A lone tryptophan stands out in this site on a bacterial ester cyclase, among strands, loops and short stretches of helix. The binder is a 69-residue miniprotein with two helices. Every structure here is computed, and every verdict on binding is drawn from those models, with no measurement behind it.

Target: MVFARRDRGRALPDRQSDHRHGADLRLARRSAGALSTMSETTLVTLAERWRLLWNGDLALGREIIADDFVAHAAPMTGSGDDLIRGRTALEAWISGIHELLDELAFTYELGPITQGNLMAVRWRARGCYRGGFPGSPPEAIGRAVTFTGTDSLRTEDGCIVEYWGNADSLLFVQQLGVQTMPGY

Starting binder: MTKEQFELLIQLSMEDSERNRKIADELIEKWEKEGASEKSLEFVYFIAYSDFWNFFEGFAAFIKEMEKS

Computed backbone of the complex, before any changes:
């Protein structure tokens, strides 16, 4: 079986326009009073705010997370049927990860890929384990951790309403040296 | 959205799922030898399969939306 490999010579989305971002924002501000406000909202901007939220800017939750938000994600605590509902629960989940990992940072490696009101991003997380994960031995504290995942997001009216998340969850658990899940 | 980017996303997500499955097999073997409870072993499989099902549901939503266009 042939594994697909990407070399650095293959065409990727052009990122050179990033250094012009500031000039584009000024133009958009000048136009906002003359045009519909819906024209300034894009899924790309919402995806960037989603990343900043996961990087700990929890104030963004009130701006981008719908009241009826639902997350579908693998539970690290054992129940696969639990849904995370609402902004407060999402913020608690994000805060919990930041309590486990120092210097936690999410970056995008692919996307956003969009279709209609849907977007998908592939991300990488990096951090330093500070302790607190059940079953992890003390010698794991201080380990560099990296893992990847994919977020699928449904939007309505400029807010995220539904999230399907998958991640290298067992790779994460393995990096923390977990031998068994106590009390499970 | 490009077809190429969408196909790459699926490929990478399927590689993540396969990696999780391999780690699950390794953990199950090791934890069984160490006398882990049946519930601990079930947790490992449940996490591995839940990641796959969450991706599958998100992917299905994308396919439905693409079929509208």
């Amino acid at each position: 079986m042939v594994f697909a490999r990407r070399d650095r010579g293959r065409a990727l989305p052009d990122r050179q326009s990033d250094h012009r971002h500031g000039a584009d924002l000024r133009l958009a501000r000048r136009s906002a009073g003359a045009l519909s406000t819906m024209s300034e909202t894009t899924l790309v901007t919402l995806a960037e705010r989603w990343r900043l939220l996961w990087n700990g800017d929890l104030a963004l939750g009130r701006e981008i997370i719908a009241d009826d938000f639902v997350a579908h994600a693998a539970p690290m605590t054992g129940s696969g049927d639990d849904l995370i509902r609402g902004r407060t629960a999402l913020e608690a989940w994000i805060s919990g990860i930041h309590e486990l990992l120092d210097e936690l940072a999410f970056t995008y490696e692919l996307g956003p890929i969009t279709q209609g009101n849907l977007m998908a991003v592939r991300w990488r997380a990096r951090g330093c384990y500070r302790g607190g994960f059940p079953g992890s031995p003390p010698e794991a504290i201080g380990r560099a951790v990296t893992f990847t995942g994919t977020d699928s997001l449904r939007t309505e009216d400029g807010c995220i309403v539904e999230y399907w998340g998958n991640a290298d969850s067992l790779l994460f658990v393995q990096q923390l040296g977990v031998q068994t899940m106590p009390g499970y | 959205m490009t077809k190429e980017q969408f196909e790459l996303l699926i490929q990478l997500s399927m590689e993540d799922s396969e990696r999780n499955r391999k780690i699950a097999d390794e953990l199950i073997e090791k934890w069984e030898k160490e006398g882990a409870s049946e519930k601990s072993l079930e947790f490992v499989y449940f996490i591995a399969y839940s990641d796959f099902w969450n991706f599958f549901e998100g992917f299905a939503a994308f396919i439905k939306e693409m079929e509208k266009s």

Each candidate carries one mutation and is compared with the template, the best design so far.

## Candidate 1: Leu8

Problem: What does tyrosine in place of Leu8, in the binder's first helix, do?

Solution: The candidate ties with the template in silico and is not kept. Leucine rests against target Leu110, which tyrosine only grazes. Binder Asn54 gains a hydrogen bond to the backbone of target Gly165, with no net benefit.

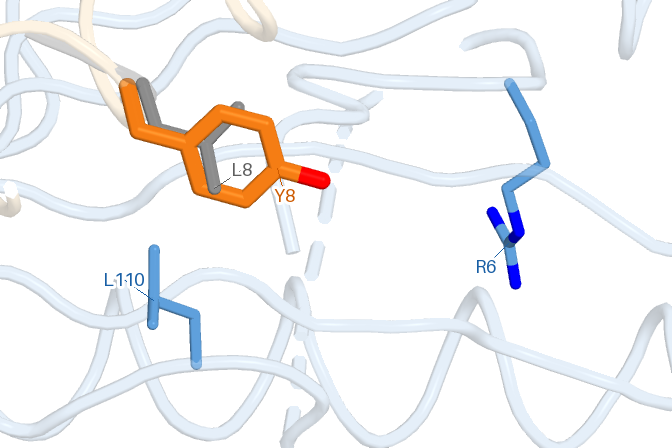
Tyrosine in place of Leu8 near target Arg6 and Leu110, with the old side chain gray, the new one orange and target residues blue. The close-ups each come from a single predicted structure, whose polar contacts are dashed; some don't hold up in repeat predictions, and the text doesn't count them.

## Candidate 2: Gly58

Problem: How does aspartate in place of Gly58, in the second helix, fare?

Solution: It underperforms by a wide margin in silico. Glycine lies just within reach of target Ser152 and Trp164, whereas the mutant cannot be placed reliably. A carboxylate here probably sheds water without finding a compensating partner.

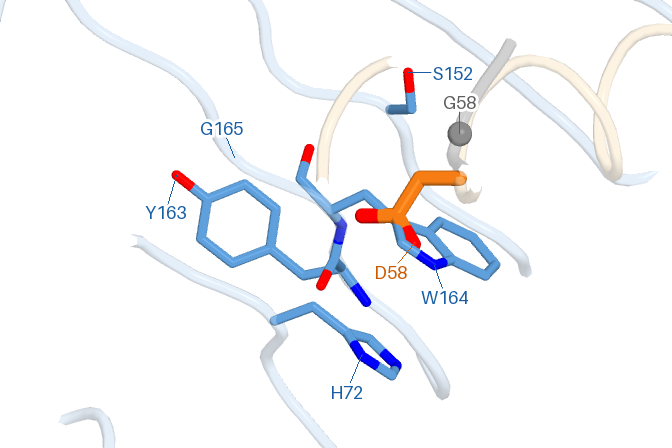
Aspartate in place of Gly58, overlaid on the earlier pose near target Ser152 and Trp164.

## Candidate 3: Glu4

Problem: Does aspartate in place of Glu4, early in the first helix, matter?

Solution: In silico it makes no real difference, and the template stands. Neither side chain keeps a lasting contact with the target, so shortening it while preserving the charge presumably leaves the interface alone.

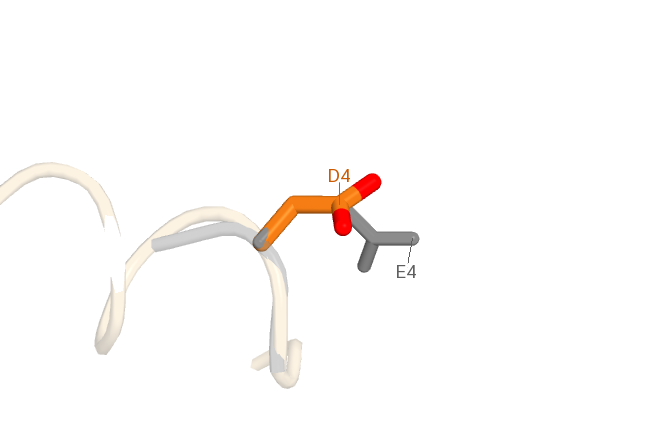
Aspartate in place of Glu4, with the old binder overlaid on the new pose and no target residue close enough to draw.

## Candidate 4: Asn54

Problem: What follows from lysine in place of Asn54, in the second helix?

Solution: The candidate underperforms in silico. Asparagine sits against target His72, while lysine leaves the binder's placement uncertain. A long, charged chain may be a poor substitute for a compact, neutral amide here.

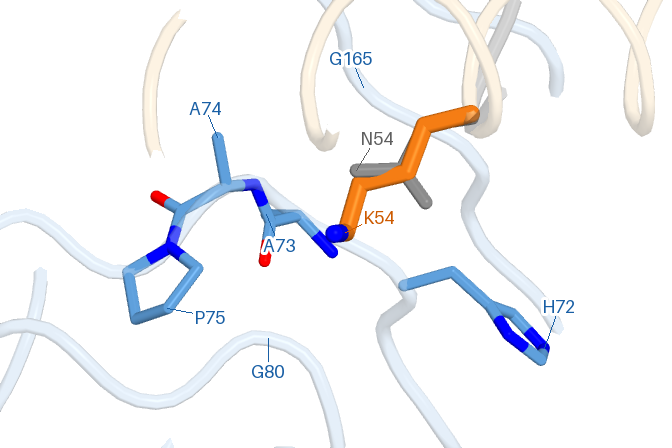
Lysine in place of Asn54, overlaid on the earlier pose near target His72, Ala74 and Gly165.

## Candidate 5: Leu8

Problem: What about aspartate in place of Leu8?

Solution: This mutation underperforms in silico. Leucine's contact with target Leu110 gives way to a complex with no dependable arrangement. Since tyrosine is tolerated, the likely trouble is a charge beside a nonpolar neighbor, though aspartate also tends to weaken helices.

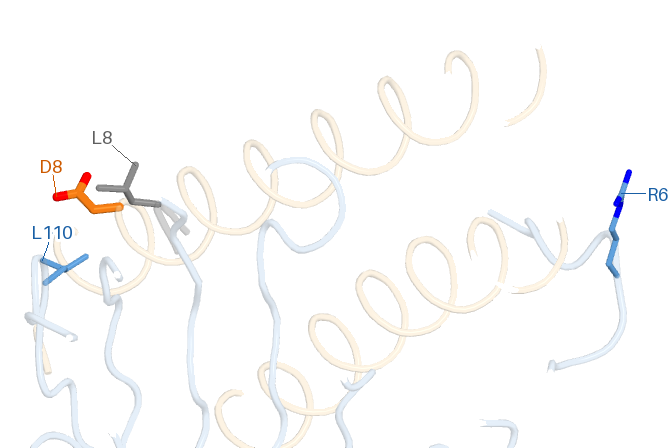
Aspartate in place of Leu8 near target Arg6 and Leu110.

## Candidate 6: Gly58

Problem: How does alanine in place of Gly58 compare?

Solution: It outperforms in silico and becomes the template. The added methyl group settles against target Trp164, which glycine hardly reaches. A small nonpolar group seems to suit this ring where aspartate does not, and alanine also favors a helix.

Elsewhere, binder Met1 gains a backbone hydrogen bond with target Thr114, and binder Ser13 and Asp51 bond to target Asn166. Asp51 releases target Ser169, and binder Leu9 leaves target Leu110 and Arg122.

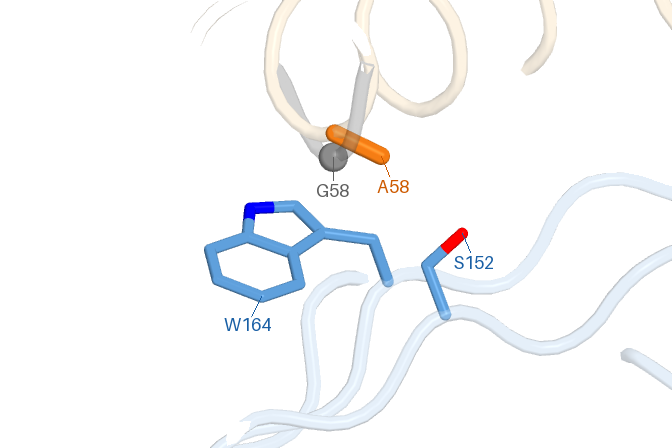
Alanine in place of Gly58 beside target Ser152 and Trp164.

## Candidate 7: Asn54

Problem: On the Ala58 template, what comes of glutamate in place of Asn54?

Solution: The candidate underperforms heavily in silico. Asparagine now hydrogen-bonds to the backbones of target His72 and Gly165, but glutamate yields no trustworthy pose. With both charges faring poorly, the position appears to need a short, neutral group that can both donate and accept hydrogen bonds.

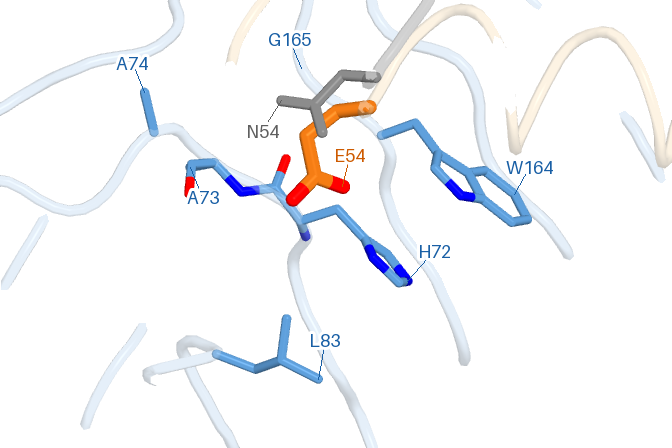
Glutamate in place of Asn54, overlaid on the earlier pose near target His72, Trp164 and Gly165.

## Candidate 8: Trp31

Problem: What happens with threonine in place of Trp31, late in the first helix?

Solution: Threonine underperforms in silico. Tryptophan covers the target loop from Val178 to Met181 and hydrogen-bonds to the Gln179 backbone. Threonine offers only a bond to the Met181 backbone, and the binder shifts. New contacts, including binder Leu27 against target Gln179, apparently cannot replace the broad ring.

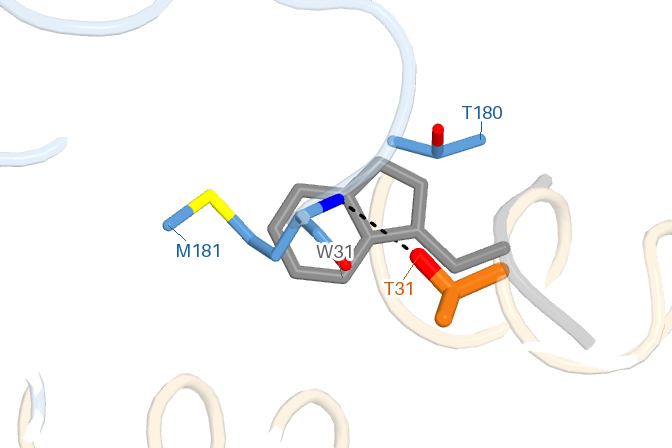
Threonine in place of Trp31 near target Thr180 and Met181, with the old binder overlaid on the new pose.

## Candidate 9: Ser13

Problem: Does asparagine in place of Ser13, in the first helix, change anything?

Solution: The two designs finish about level in silico, so serine stays. Asparagine retains the hydrogen bond to target Asn166 and also bonds to and touches target Thr150. However, binder Asp51 loses its bonds to target Asn166 and the Ala167 backbone, so gains and losses may cancel.

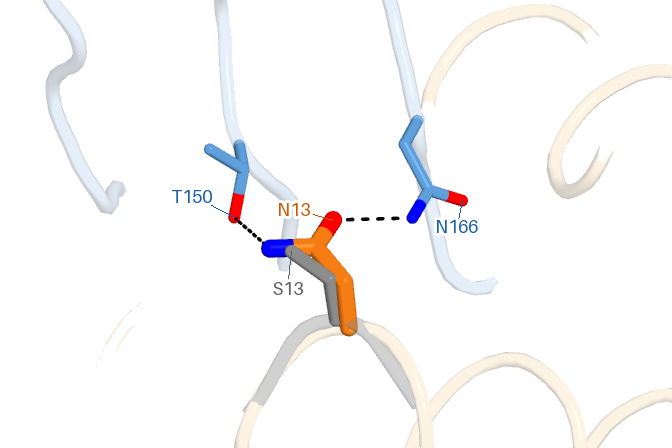
Asparagine in place of Ser13 beside target Thr150 and Asn166.

## Candidate 10: Asp16

Problem: What is the effect of tyrosine in place of Asp16, midway along the first helix?

Solution: Tyrosine outperforms by a large margin in silico and gives the new template. Aspartate forms a salt bridge with target Arg122 but also sits near the like charge of target Asp168. Tyrosine lies across the target strands at Thr148 to Thr150 and Asn166 to Asp168, hydrogen-bonding to Arg122, Thr148, Thr150 and the Gly149 backbone.

The pose shifts, and binder Arg19 no longer crowds the positive charge of target Arg122. Broader contact and reduced repulsion plausibly outweigh the lost salt bridge.

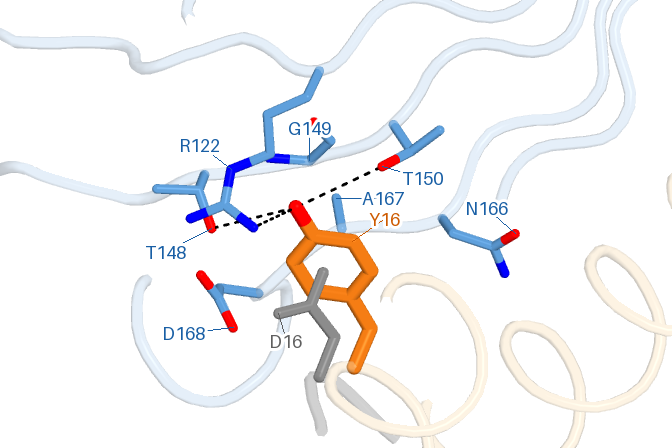
Tyrosine in place of Asp16 among target Arg122, Thr148, Gly149, Thr150, Asn166 and Asp168.

## Candidate 11: Leu12

Problem: How does phenylalanine in place of Leu12, a turn before Tyr16, fare?

Solution: It outperforms in silico and is carried forward. Leucine touches target Arg122, while phenylalanine reaches target Leu110 as well. A flat ring probably suits both the leucine and the arginine's long side chain. Binder Tyr16 trades its packing against target Arg122 and Asp168 for a hydrogen bond to the Thr150 backbone, and binder Phe43 meets target Met76.

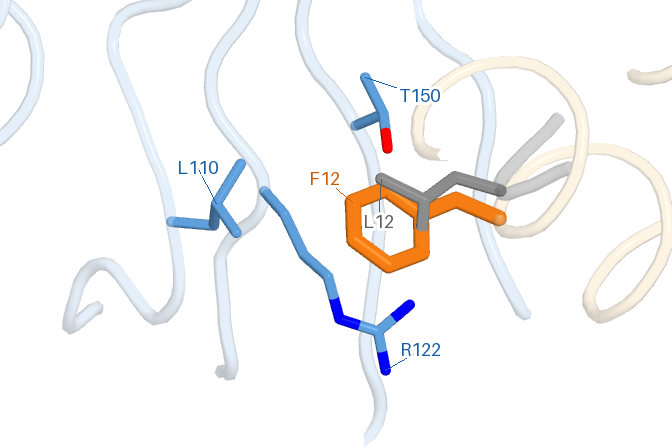
Phenylalanine in place of Leu12 near target Leu110, Arg122 and Thr150.

## Candidate 12: Phe55

Problem: What does histidine in place of Phe55, in the second helix, bring?

Solution: The candidate underperforms in silico. Phenylalanine merely brushes target Asn166, whereas histidine presses against it and forms a hydrogen bond. Yet binder Ser13 loses its own bond to Asn166, binder Tyr16 exchanges the target's Thr150 backbone for Thr148, and binder Arg19 again nears target Arg122. The local gain seems to unsettle the first helix's contacts.

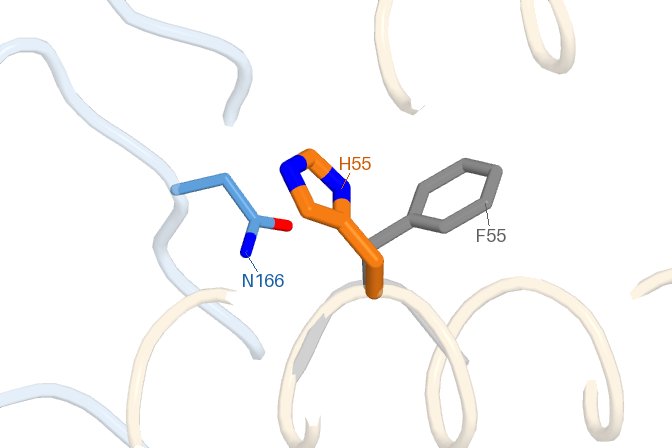
Histidine in place of Phe55 beside target Asn166.

## Candidate 13: Lys39

Problem: Is anything altered by arginine in place of Lys39, early in the second helix?

Solution: Performance in silico is essentially unchanged, and lysine remains. Both long, positive side chains lean on target Tyr184, and they appear interchangeable.

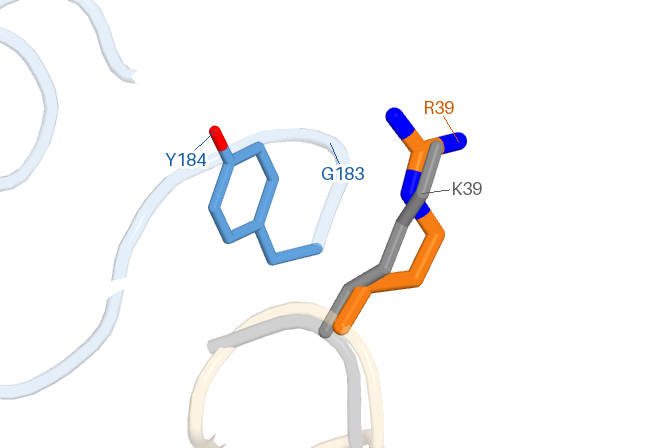
Arginine in place of Lys39 near target Gly183 and Tyr184.

## Candidate 14: Ile47

Problem: What results from phenylalanine in place of Ile47, in the second helix?

Solution: Phenylalanine underperforms in silico. Isoleucine nestles among target Phe3, Met76 and Leu170. The ring keeps Met76 and Leu170 and reaches Ala74 and Pro75, but gives up Phe3, while binder Val44 parts from target Leu170. This nonpolar patch may fit the smaller, branched shape better.

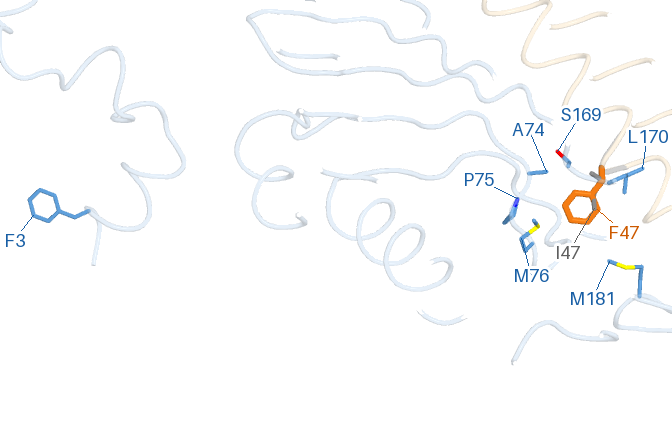
Phenylalanine in place of Ile47 among target Phe3, Ala74, Pro75, Met76 and Leu170.

## Candidate 15: Phe55

Problem: How about leucine in place of Phe55?

Solution: In silico, leucine underperforms the template. Like phenylalanine, it scarcely meets target Asn166, so direct contacts do not explain the result. As with histidine, binder Tyr16 loses its bond to the target's Thr150 backbone, suggesting that Phe55 helps position the first helix.

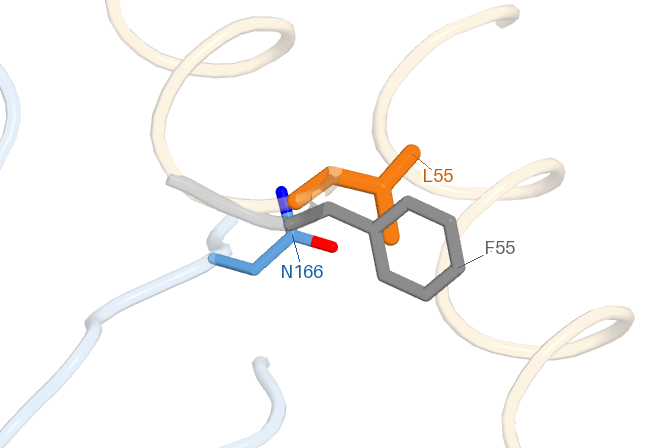
Leucine in place of Phe55 beside target Asn166.

## Candidate 16: Phe62

Problem: What does leucine in place of Phe62, late in the second helix, do?

Solution: It underperforms in silico and is set aside. Phenylalanine spans target Gln115, Leu118, Met119 and Ala120, while leucine retains only Gln115 and Leu118. The smaller side chain probably leaves this surface underfilled, despite a new contact between binder Ala61 and target Trp164.

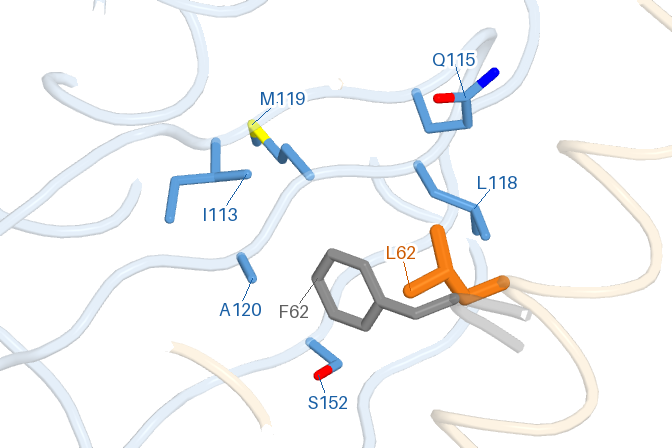
Leucine in place of Phe62 near target Gln115, Leu118, Met119 and Ala120.

## What the target favors

Candidate 11 is the best overall, combining Ala58, Tyr16 and Phe12, and it far outperforms the starting binder in silico.

Final binder: MTKEQFELLIQFSMEYSERNRKIADELIEKWEKEGASEKSLEFVYFIAYSDFWNFFEAFAAFIKEMEKS

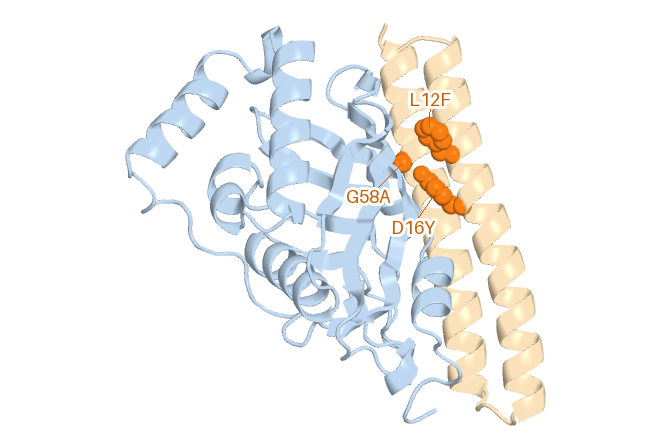
The final complex, with the target pale blue, the binder pale orange and side chains that differ from the start as orange spheres.

On the binder's first helix, the predictions favor aromatic side chains: Tyr16 hydrogen-bonding and lying across the target strands around Thr150, Phe12 against target Leu110 and Arg122, and Trp31 over the target loop around Gln179. On the second helix, they favor branched Ile47 by target Leu170, neutral Asn54 bonded to target backbone, small Ala58 against target Trp164, and phenylalanine at 55 and 62.

Binder positions 4, 8, 13 and 39 tolerate some change without predicted gain. The models argue against aspartate at 8, 16 or 58, either charge at 54, smaller side chains at 31, 55 or 62, and a bulky ring at 47. They also discourage adding a hydrogen bond at the expense of those already in place.